# Shaping a nanobody against a DUF4247 protein

The target, a DUF4247 domain-containing protein from Streptosporangiaceae (possibly just one domain): MRRLAVCAALLTLVACGPSHEDLVLRSLPELERVARTIGPDASGKRTIAGIEFLDVYRFRDRVYFVTGEAVEGVDPFGYVWSPERPPAHEINGGAASTFEHLRGEWYSWSDFY

The starting nanobody: EVQLVESGGGLVQAGESLRLSCAASGSIDIRVYMGWYRQPPGKQREGVAAILGNGVAFYAESVKGRFAISKANAKNTVYLQMNSLRPEDTAVYYCKVANPDVAYWGQGTQVTVSS

Folding the sequences together gives this model.
């Protein structure tokens, strides 16, 4: 179910352009090149391929690209580059993260609770 | 093991302020984010505010402009300044400290706002 930042009229829906996720998917090669440069202590806002990220940081063998908070909460969400293995979904008392596979080694990610 | 100690709750009148503190002790992995959640009487726990390791903060819409989250980097302590309190802010407030692998929760502190 696609959720564009819908303009008021139907004509403006056509004129609104691609979703944020579409822009990210088009930019994965550049995002990956940046991800490879993120060291264990690096953190901070970055603009990559014209896309603003509130934080880009490495945790273990994964790189997180934070775009915002969840729609109905305060938990962060964004994208994860996970080149070594799919990220683990931990429910029981670890990080309550949800990952959805996008393409290659890239996942959308959000924390809940 | 990480232990969380919450403080600063209490009984106040509508329009007043409270400041919650949550101190985390023990070994915590890098990329910790911290937050506050609340459980109003008879309702499910809901997010209130969170702060990332780099200082970026998020707020529930119902508290934007009234609450402010901050942290003391050297102390592994997060604060929630709650201004202009309303009766609907009455809840048990829980601290959460998390990284992508693990989350820890505090025992909660009661905030009661009388009209």
């Amino acid at each position: 179910m696609r959720r564009l930042a819908v303009c008021a009229a139907l004509l403006t829906l056509v004129a609104c352009g691609p979703s944020h996720e579409d822009l990210v998917l088009r930019s994965l090669p550049e995002l990956e090149r940046v991800a490879r440069t993120i060291g264990p202590d690096a953190s901070g806002k970055r603009t990559i391929a014209g896309i603003e990220f509130l934080d880009v940081y490495r945790f273990r063998d994964r790189v997180y690209f934070v775009t915002g908070e969840a729609v109905e909460g305060v938990d962060p969400f964004g994208y994860v580059w996970s080149p070594e293995r799919p990220p683990a979904h931990e429910i029981n008392g670890g990080a309550a993260s949800t990952f959805e596979h996008l393409r290659g080694e890239w996942y959308s990610w959000s924390d809940f609770y | 093991e990480v232990q969380l100690v919450e403080s600063g709750g209490g009984l106040v009148q509508a329009g007043e302020s409270l400041r919650l503190s949550c101190a985390a002790s023990g070994s915590i992995d890098i990329r910790v984010y911290m937050g506050w959640y609340r459980q109003p009487p008879g309702k499910q726990r809901e997010g209130v505010a969170a702060i990332l390791g780099n200082g970026v903060a998020f707020y529930a819409e119902s508290v934007k402009g009234r609450f402010a989250i901050s942290k003391a980097n050297a102390k592994n302590t997060v604060y929630l300044q709650m201004n202009s309190l309303r009766p609907e802010d009455t809840a048990v407030y829980y601290c959460k400290v998390a990284n992508p692998d693990v989350a820890y929760w505090g025992q909660g502190t009661q905030v009661t706002v009388s009209s």

The site combines strand residues, including L54, D55, Y57, F59 and Y64, with surrounding loops. The binder's CDR2 loop meets target L54 and D55, CDR1 reaches Y57, and CDR3 covers F59 and Y64 beside R60 and R62. The binder's framework rests against target V74, D75 and Y113.

All structures and changes in binding here are predictions, not measurements. Each step mutates the baseline, the best design so far. Numbering is sequential along each chain and follows no antibody scheme.

## CDR2 and its neighbours

Problem: Binder N54 lies against target D55, hydrogen bonding to it and to the backbone of target L54. What does N54S do?

Solution: The mutation is predicted to be beneficial and joins the baseline. Serine keeps the bond to target L54, bonds to D55 through its own backbone and touches G44, while binder V56 gains contact with target K45. A shorter side chain probably lets the loop settle closer.

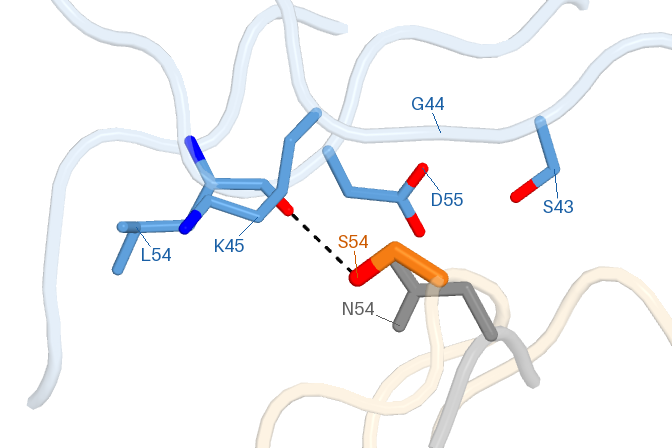
N54S, with the old side chain gray, the new one orange, and target G44, K45, L54 and D55 blue. Throughout, dashed lines are the polar contacts of just the one model drawn; only those that persist from model to model count as bonds in the text.

Problem: Binder S54 now sits among target G44, L54 and D55. How does S54R fare?

Solution: It is predicted to be severely damaging, and serine stays. No reliable bound arrangement emerges, perhaps because arginine is too long for this corner.

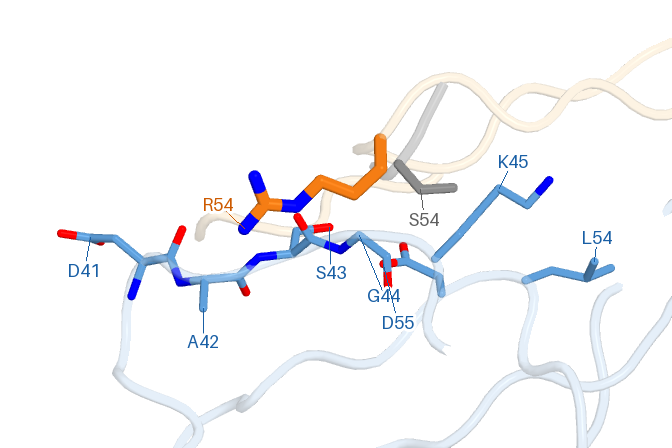
S54R laid onto the earlier pose, near target G44, K45, L54 and D55.

Problem: Binder Y33 touches target P76 and hydrogen bonds to D75 and the V74 backbone. Binder S54 meets target G44, L54 and D55, and binder K96 forms a salt bridge with target D75. What follows from Y33D + S54N + K96A?

Solution: The variant is far less likely to bind, by the model, and is dropped without a dependable structure. Removing two partners of target D75 while adding an acid nearby may be costly, though the mutations are not tested separately here.

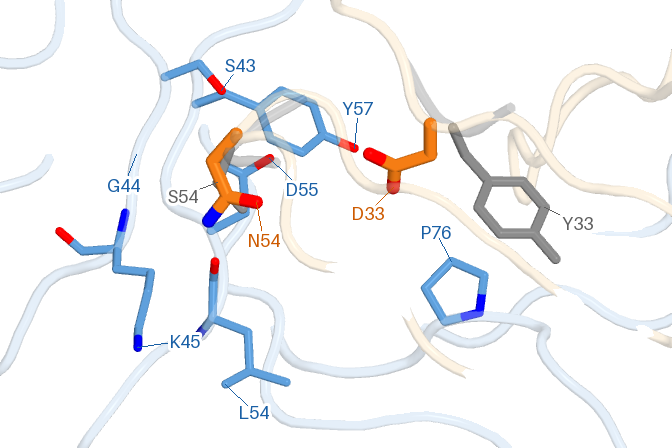
S54N and Y33D laid onto the earlier pose, with target L54, D55 and P76.

Problem: Binder F58 rests on target L54, E69 and V74. What happens with F58L?

Solution: Leucine is predicted to be advantageous and is kept. Of those partners it touches only V74, so the contacts do not explain the gain.

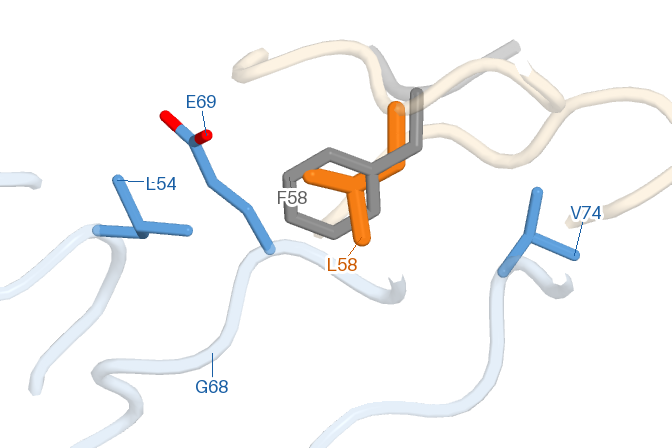
F58L beside target L54, E69 and V74.

## The loops around target Y57 and F59

Problem: In CDR3, binder D101 touches target F59 and forms salt bridges with R60 and R62. What does D101E change?

Solution: The swap is predicted to be neutral, and the baseline keeps aspartate. Glutamate makes the same contacts, suggesting that the flexible arginines accommodate either length of acid.

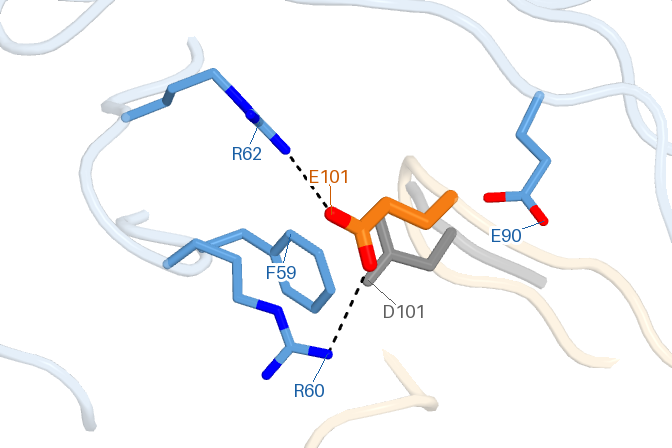
D101E with target F59, R60, R62 and E90.

Problem: Binder Y33 contacts target P76 and the V74 backbone, the backbone of binder G53 bonds to target D55, and binder N99 leans on target F59. What about Y33L + G53E + N99L?

Solution: Together they are predicted to be very harmful and are discarded. The binder's placement becomes uncertain. Glutamate might repel target D55, but any of the three could contribute.

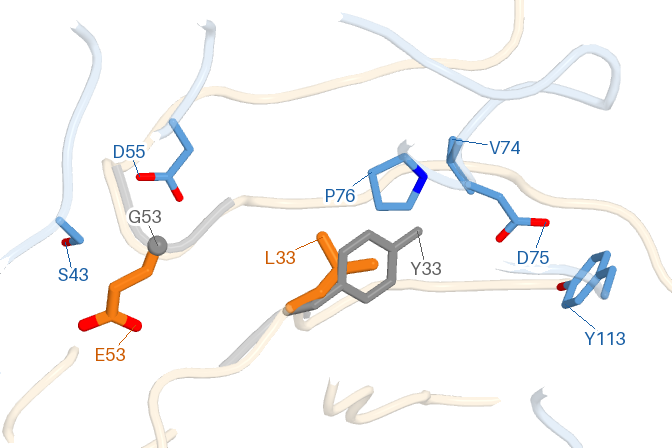
Y33L and G53E with target D55, V74, D75 and P76.

Problem: Binder P100 nestles against the rings of target Y57, F59 and Y64. How does P100S do?

Solution: This design is less likely to bind, by the model, so proline stays. Serine still touches target F59 and Y64 and hydrogen bonds to Y57, but that probably cannot replace proline's rigid, nonpolar ring.

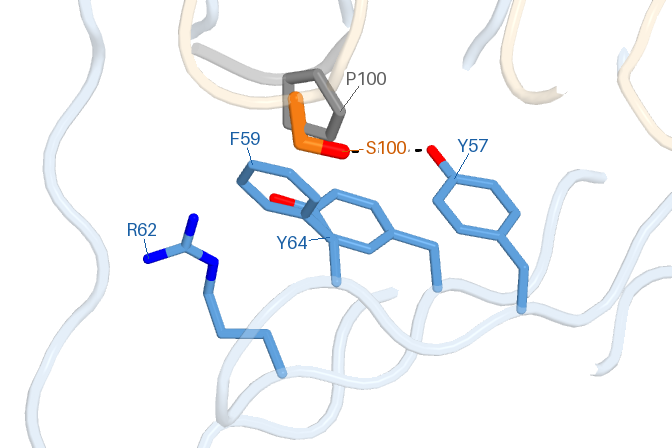
P100S among target Y57, F59 and Y64.

Problem: In the binder's CDR1, I30 has no lasting contact. Binder R31 touches target S43 and Y57 and bonds to the P40 backbone, while binder Y33 engages target V74 and P76. What comes of I30T + R31M + Y33V?

Solution: The trio is predicted to be helpful and becomes the baseline. Binder T30 grazes target F59, binder V33 grazes target Y113, and binder M31 finds no steady partner. Elsewhere, binder L52 and A98 gain contacts with target D55 and Y113, respectively. A slimmer CDR1 may let the other loops approach, though no single mutation can take the credit.

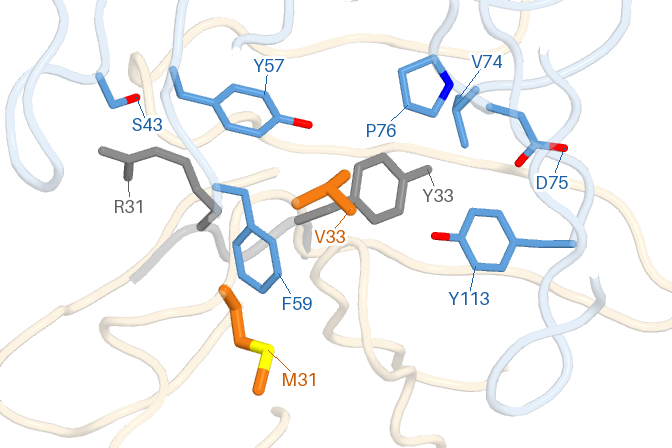
R31M and Y33V with target S43, Y57, P76 and Y113.

Problem: Binder L52 and S54 both meet target L54 and D55, while binder D101 touches target F59 and pairs with R60. What does L52I + S54R + D101T do?

Solution: The combination is predicted to be strongly deleterious and is set aside, with no convincing complex. S54R may be enough to explain this, given its earlier result, and losing the acid could add to it.

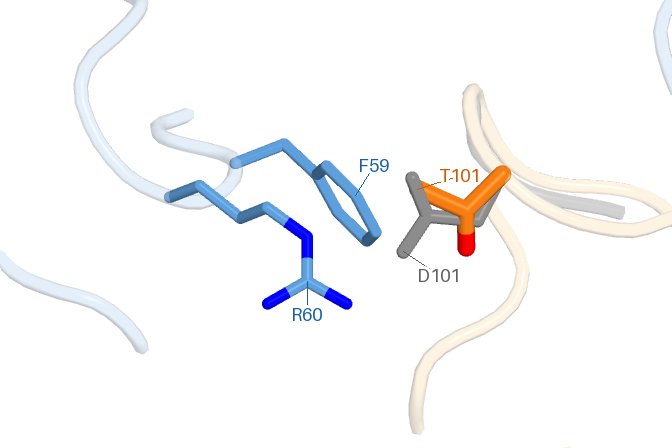
D101T laid onto the earlier pose, beside target F59 and R60.

Problem: Binder G53 bonds to target D55 through its backbone. What is the effect of G53S?

Solution: It is predicted to be tolerated, with no clear gain, so glycine remains. Serine keeps that bond and adds a side-chain bond to target D55, while binder L58 loses a contact with target E69. These changes may cancel.

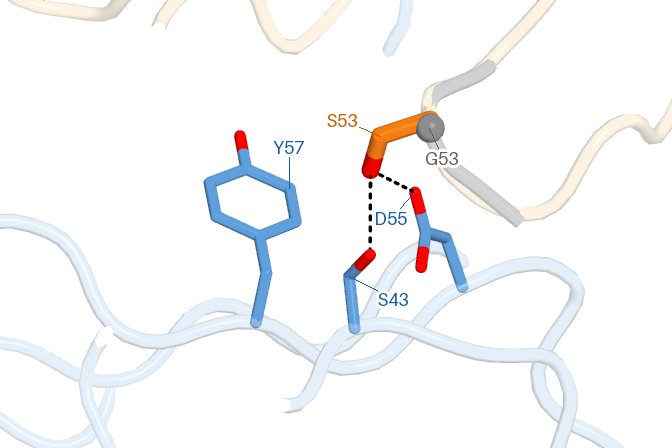
G53S near target S43, D55 and Y57.

Problem: Binder P100 currently lies on target F59 and Y64. How does P100I compare?

Solution: Binding is much less likely, by the model, and proline is retained. No trustworthy structure shows why. Since polar serine and nonpolar isoleucine both lose ground, proline's shape probably matters more than hydrophobicity alone.

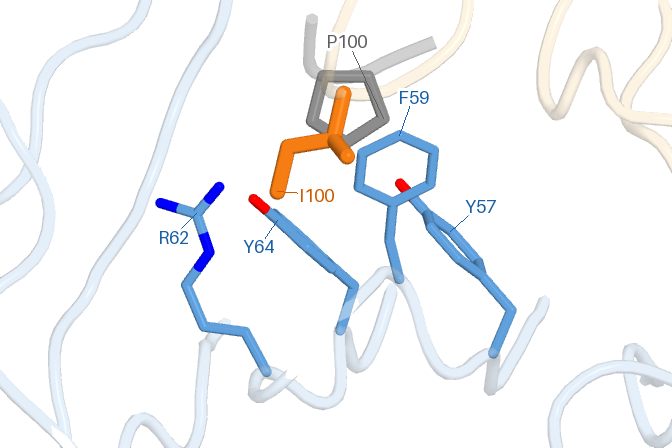
P100I laid onto the earlier pose, with target Y57, F59 and Y64.

## The flanks at target Y113 and L54

Problem: Binder V32 contacts target Y57, and binder A98 contacts target Y113. What happens with V32T + A98S?

Solution: The pair is predicted to be advantageous and is carried forward. Both contacts persist, and binder L52, D101 and V102 now reach target P76, E90 and G93, respectively. Small hydroxyl-bearing side chains may suit the partly polar tyrosines, though their separate contributions are unknown.

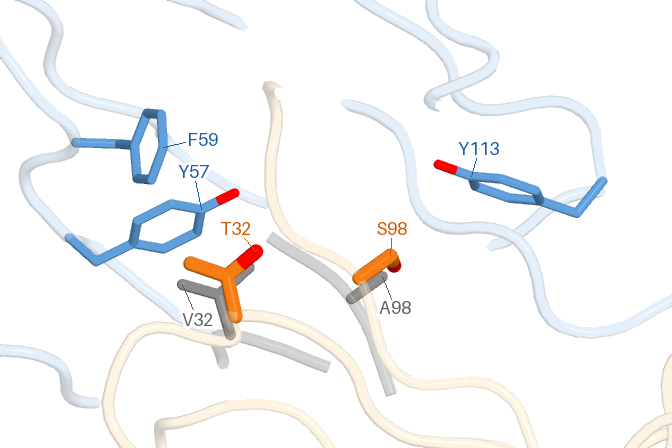
V32T and A98S with target Y57, F59 and Y113.

Problem: Binder L52 fits against target L54, D55 and P76. What does L52Y do?

Solution: Tyrosine is predicted to be harmful, so leucine stays. The ring keeps those partners and reaches target V66, and its hydroxyl bonds to the V74 backbone. However, binder G53, L58 and D101 lose target S43, E69 and E90, respectively, suggesting that the bulk shifts the binder.

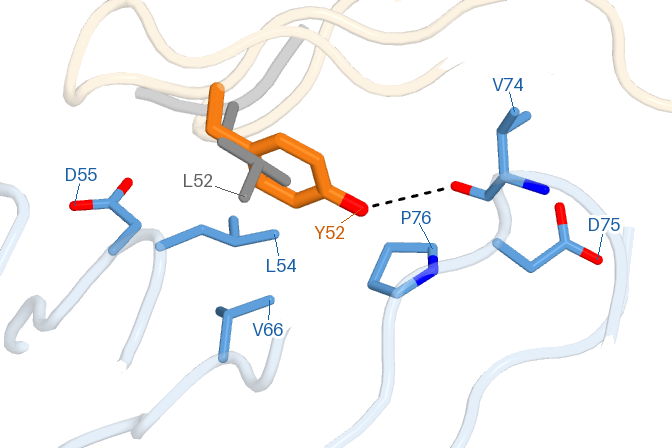
L52Y among target L54, D55, V66, V74 and P76.

Problem: Binder S54 still touches target G44 and bonds to L54 and D55. How does S54D fare?

Solution: It is predicted to be highly deleterious and is rejected. The model cannot place the binder with confidence, plausibly because the new acid repels target D55.

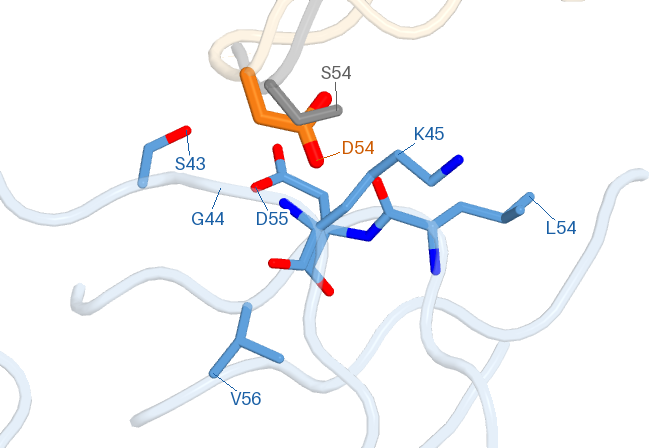
S54D laid onto the earlier pose, near target G44, L54 and D55.

Problem: Binder S98 sits against target Y113. What follows from S98V?

Solution: Valine is predicted to be very damaging, and serine remains. It loses target Y113 and only brushes D111. Binder V102 and A103 let go of target G93, and binder G53 loses its bond to target S43. A branched side chain may pry CDR3 away where alanine and serine both fit.

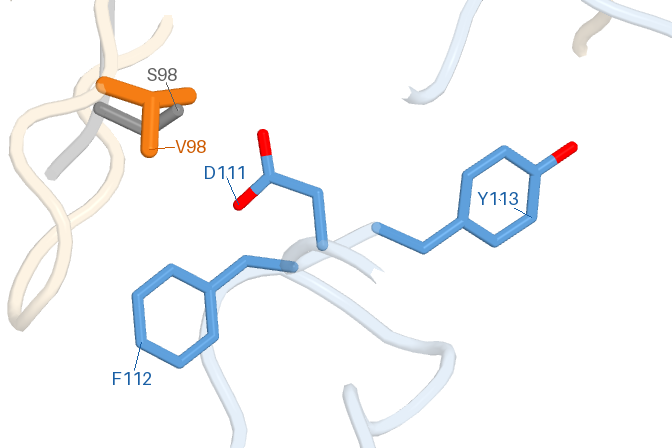
S98V beside target D111, F112 and Y113.

Problem: Binder D29, in CDR1, has no consistent target partner. What does D29S change?

Solution: The mutation is predicted to be harmless but is not adopted. Serine also stays clear of the target, which probably explains the similar result, although binder V102 loses contact with target G93.

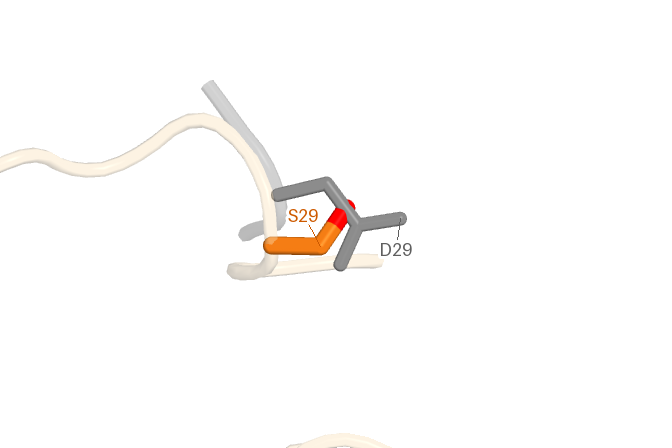
D29S, with no target residue close enough to draw.

Problem: The backbone of binder G53 bonds to target S43 and D55, and binder P100 covers target F59 and Y64. Binder A103 touches target Y113 and bonds backbone to backbone with G93. What about G53L + P100A + A103P?

Solution: The variant is far less likely to bind, by the model, and the baseline stands. Binder L53 keeps the bond to target D55 and presses on S43 and Y57, while binder A100 keeps proline's partners. Binder P103 touches target N92, A95 and Y113, but the G93 bond disappears, possibly because proline has no backbone NH. Binder L52 and V102 also lose target D55 and G93, respectively. The blame cannot be assigned to one mutation.

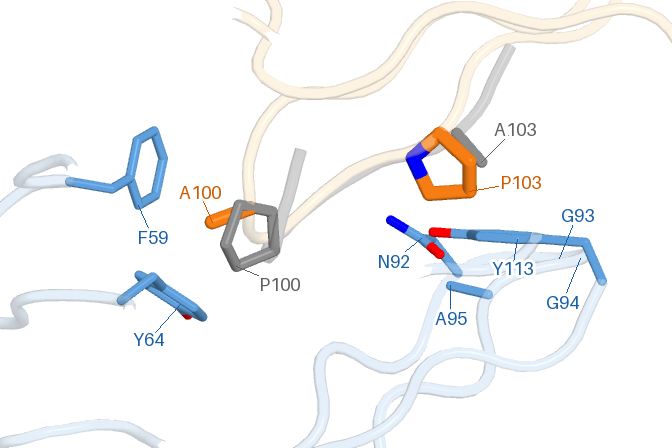
P100A and A103P with target F59, Y64, G93 and Y113.

Problem: Binder V56 leans on target K45 and L54. What is the effect of V56P?

Solution: It is predicted to be severely harmful, and valine stays. Proline only skims target L54. Binder G53 loses its bonds to target S43 and D55, and binder S54 leaves target G44. Proline probably distorts CDR2, outweighing a new bond from binder S54 to target D55 and a contact between binder V33 and target P76.

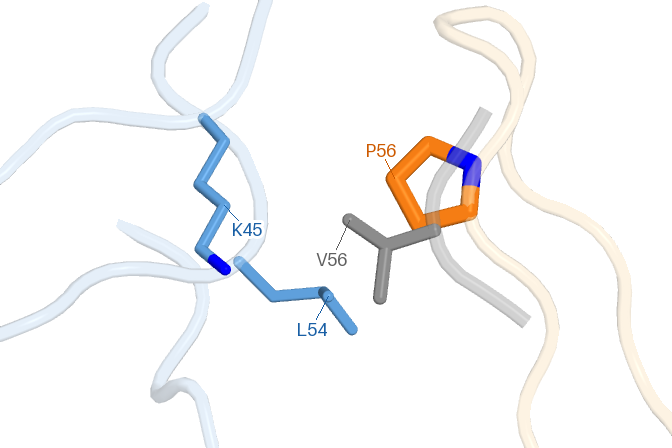
V56P beside target K45 and L54.

## The whole interface

The best design carries I30T + R31M + V32T + Y33V + N54S + F58L + A98S. It is far more likely to bind than the start, by the model, and its interface is predicted with confidence.

Its sequence: EVQLVESGGGLVQAGESLRLSCAASGSIDTMTVMGWYRQPPGKQREGVAAILGSGVALYAESVKGRFAISKANAKNTVYLQMNSLRPEDTAVYYCKVSNPDVAYWGQGTQVTVSS

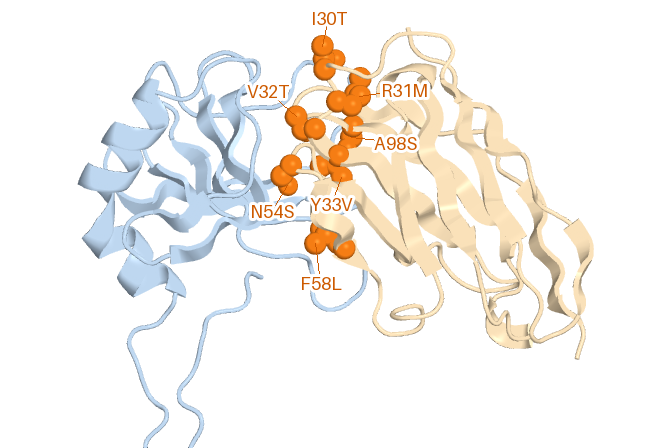
The final complex, with the target pale blue, the binder pale orange and the mutated side chains as orange spheres.

Around target L54 and D55, the predictions favor a compact CDR2 with its backbone free to hydrogen bond. On the binder, that means leucine at 52 and 58, glycine or serine at 53, serine at 54 and valine at 56. In CDR1, they favor T30, M31 and V33 as a group, and T32 together with CDR3's S98.

In CDR3, they favor proline at 100 against target F59 and Y64, an acid at 101 for target R60 and R62, and a small, unbranched residue at 98 against target Y113. The backbone of binder A103 holds target G93. Binder framework residues Y37 and W105 also meet target Y113, though neither is varied.

The predictions argue against arginine or aspartate at binder position 54, tyrosine at 52, proline at 56, valine at 98 and replacing P100. They tend to favor close-fitting loops over an extra side-chain contact gained at the expense of contacts elsewhere.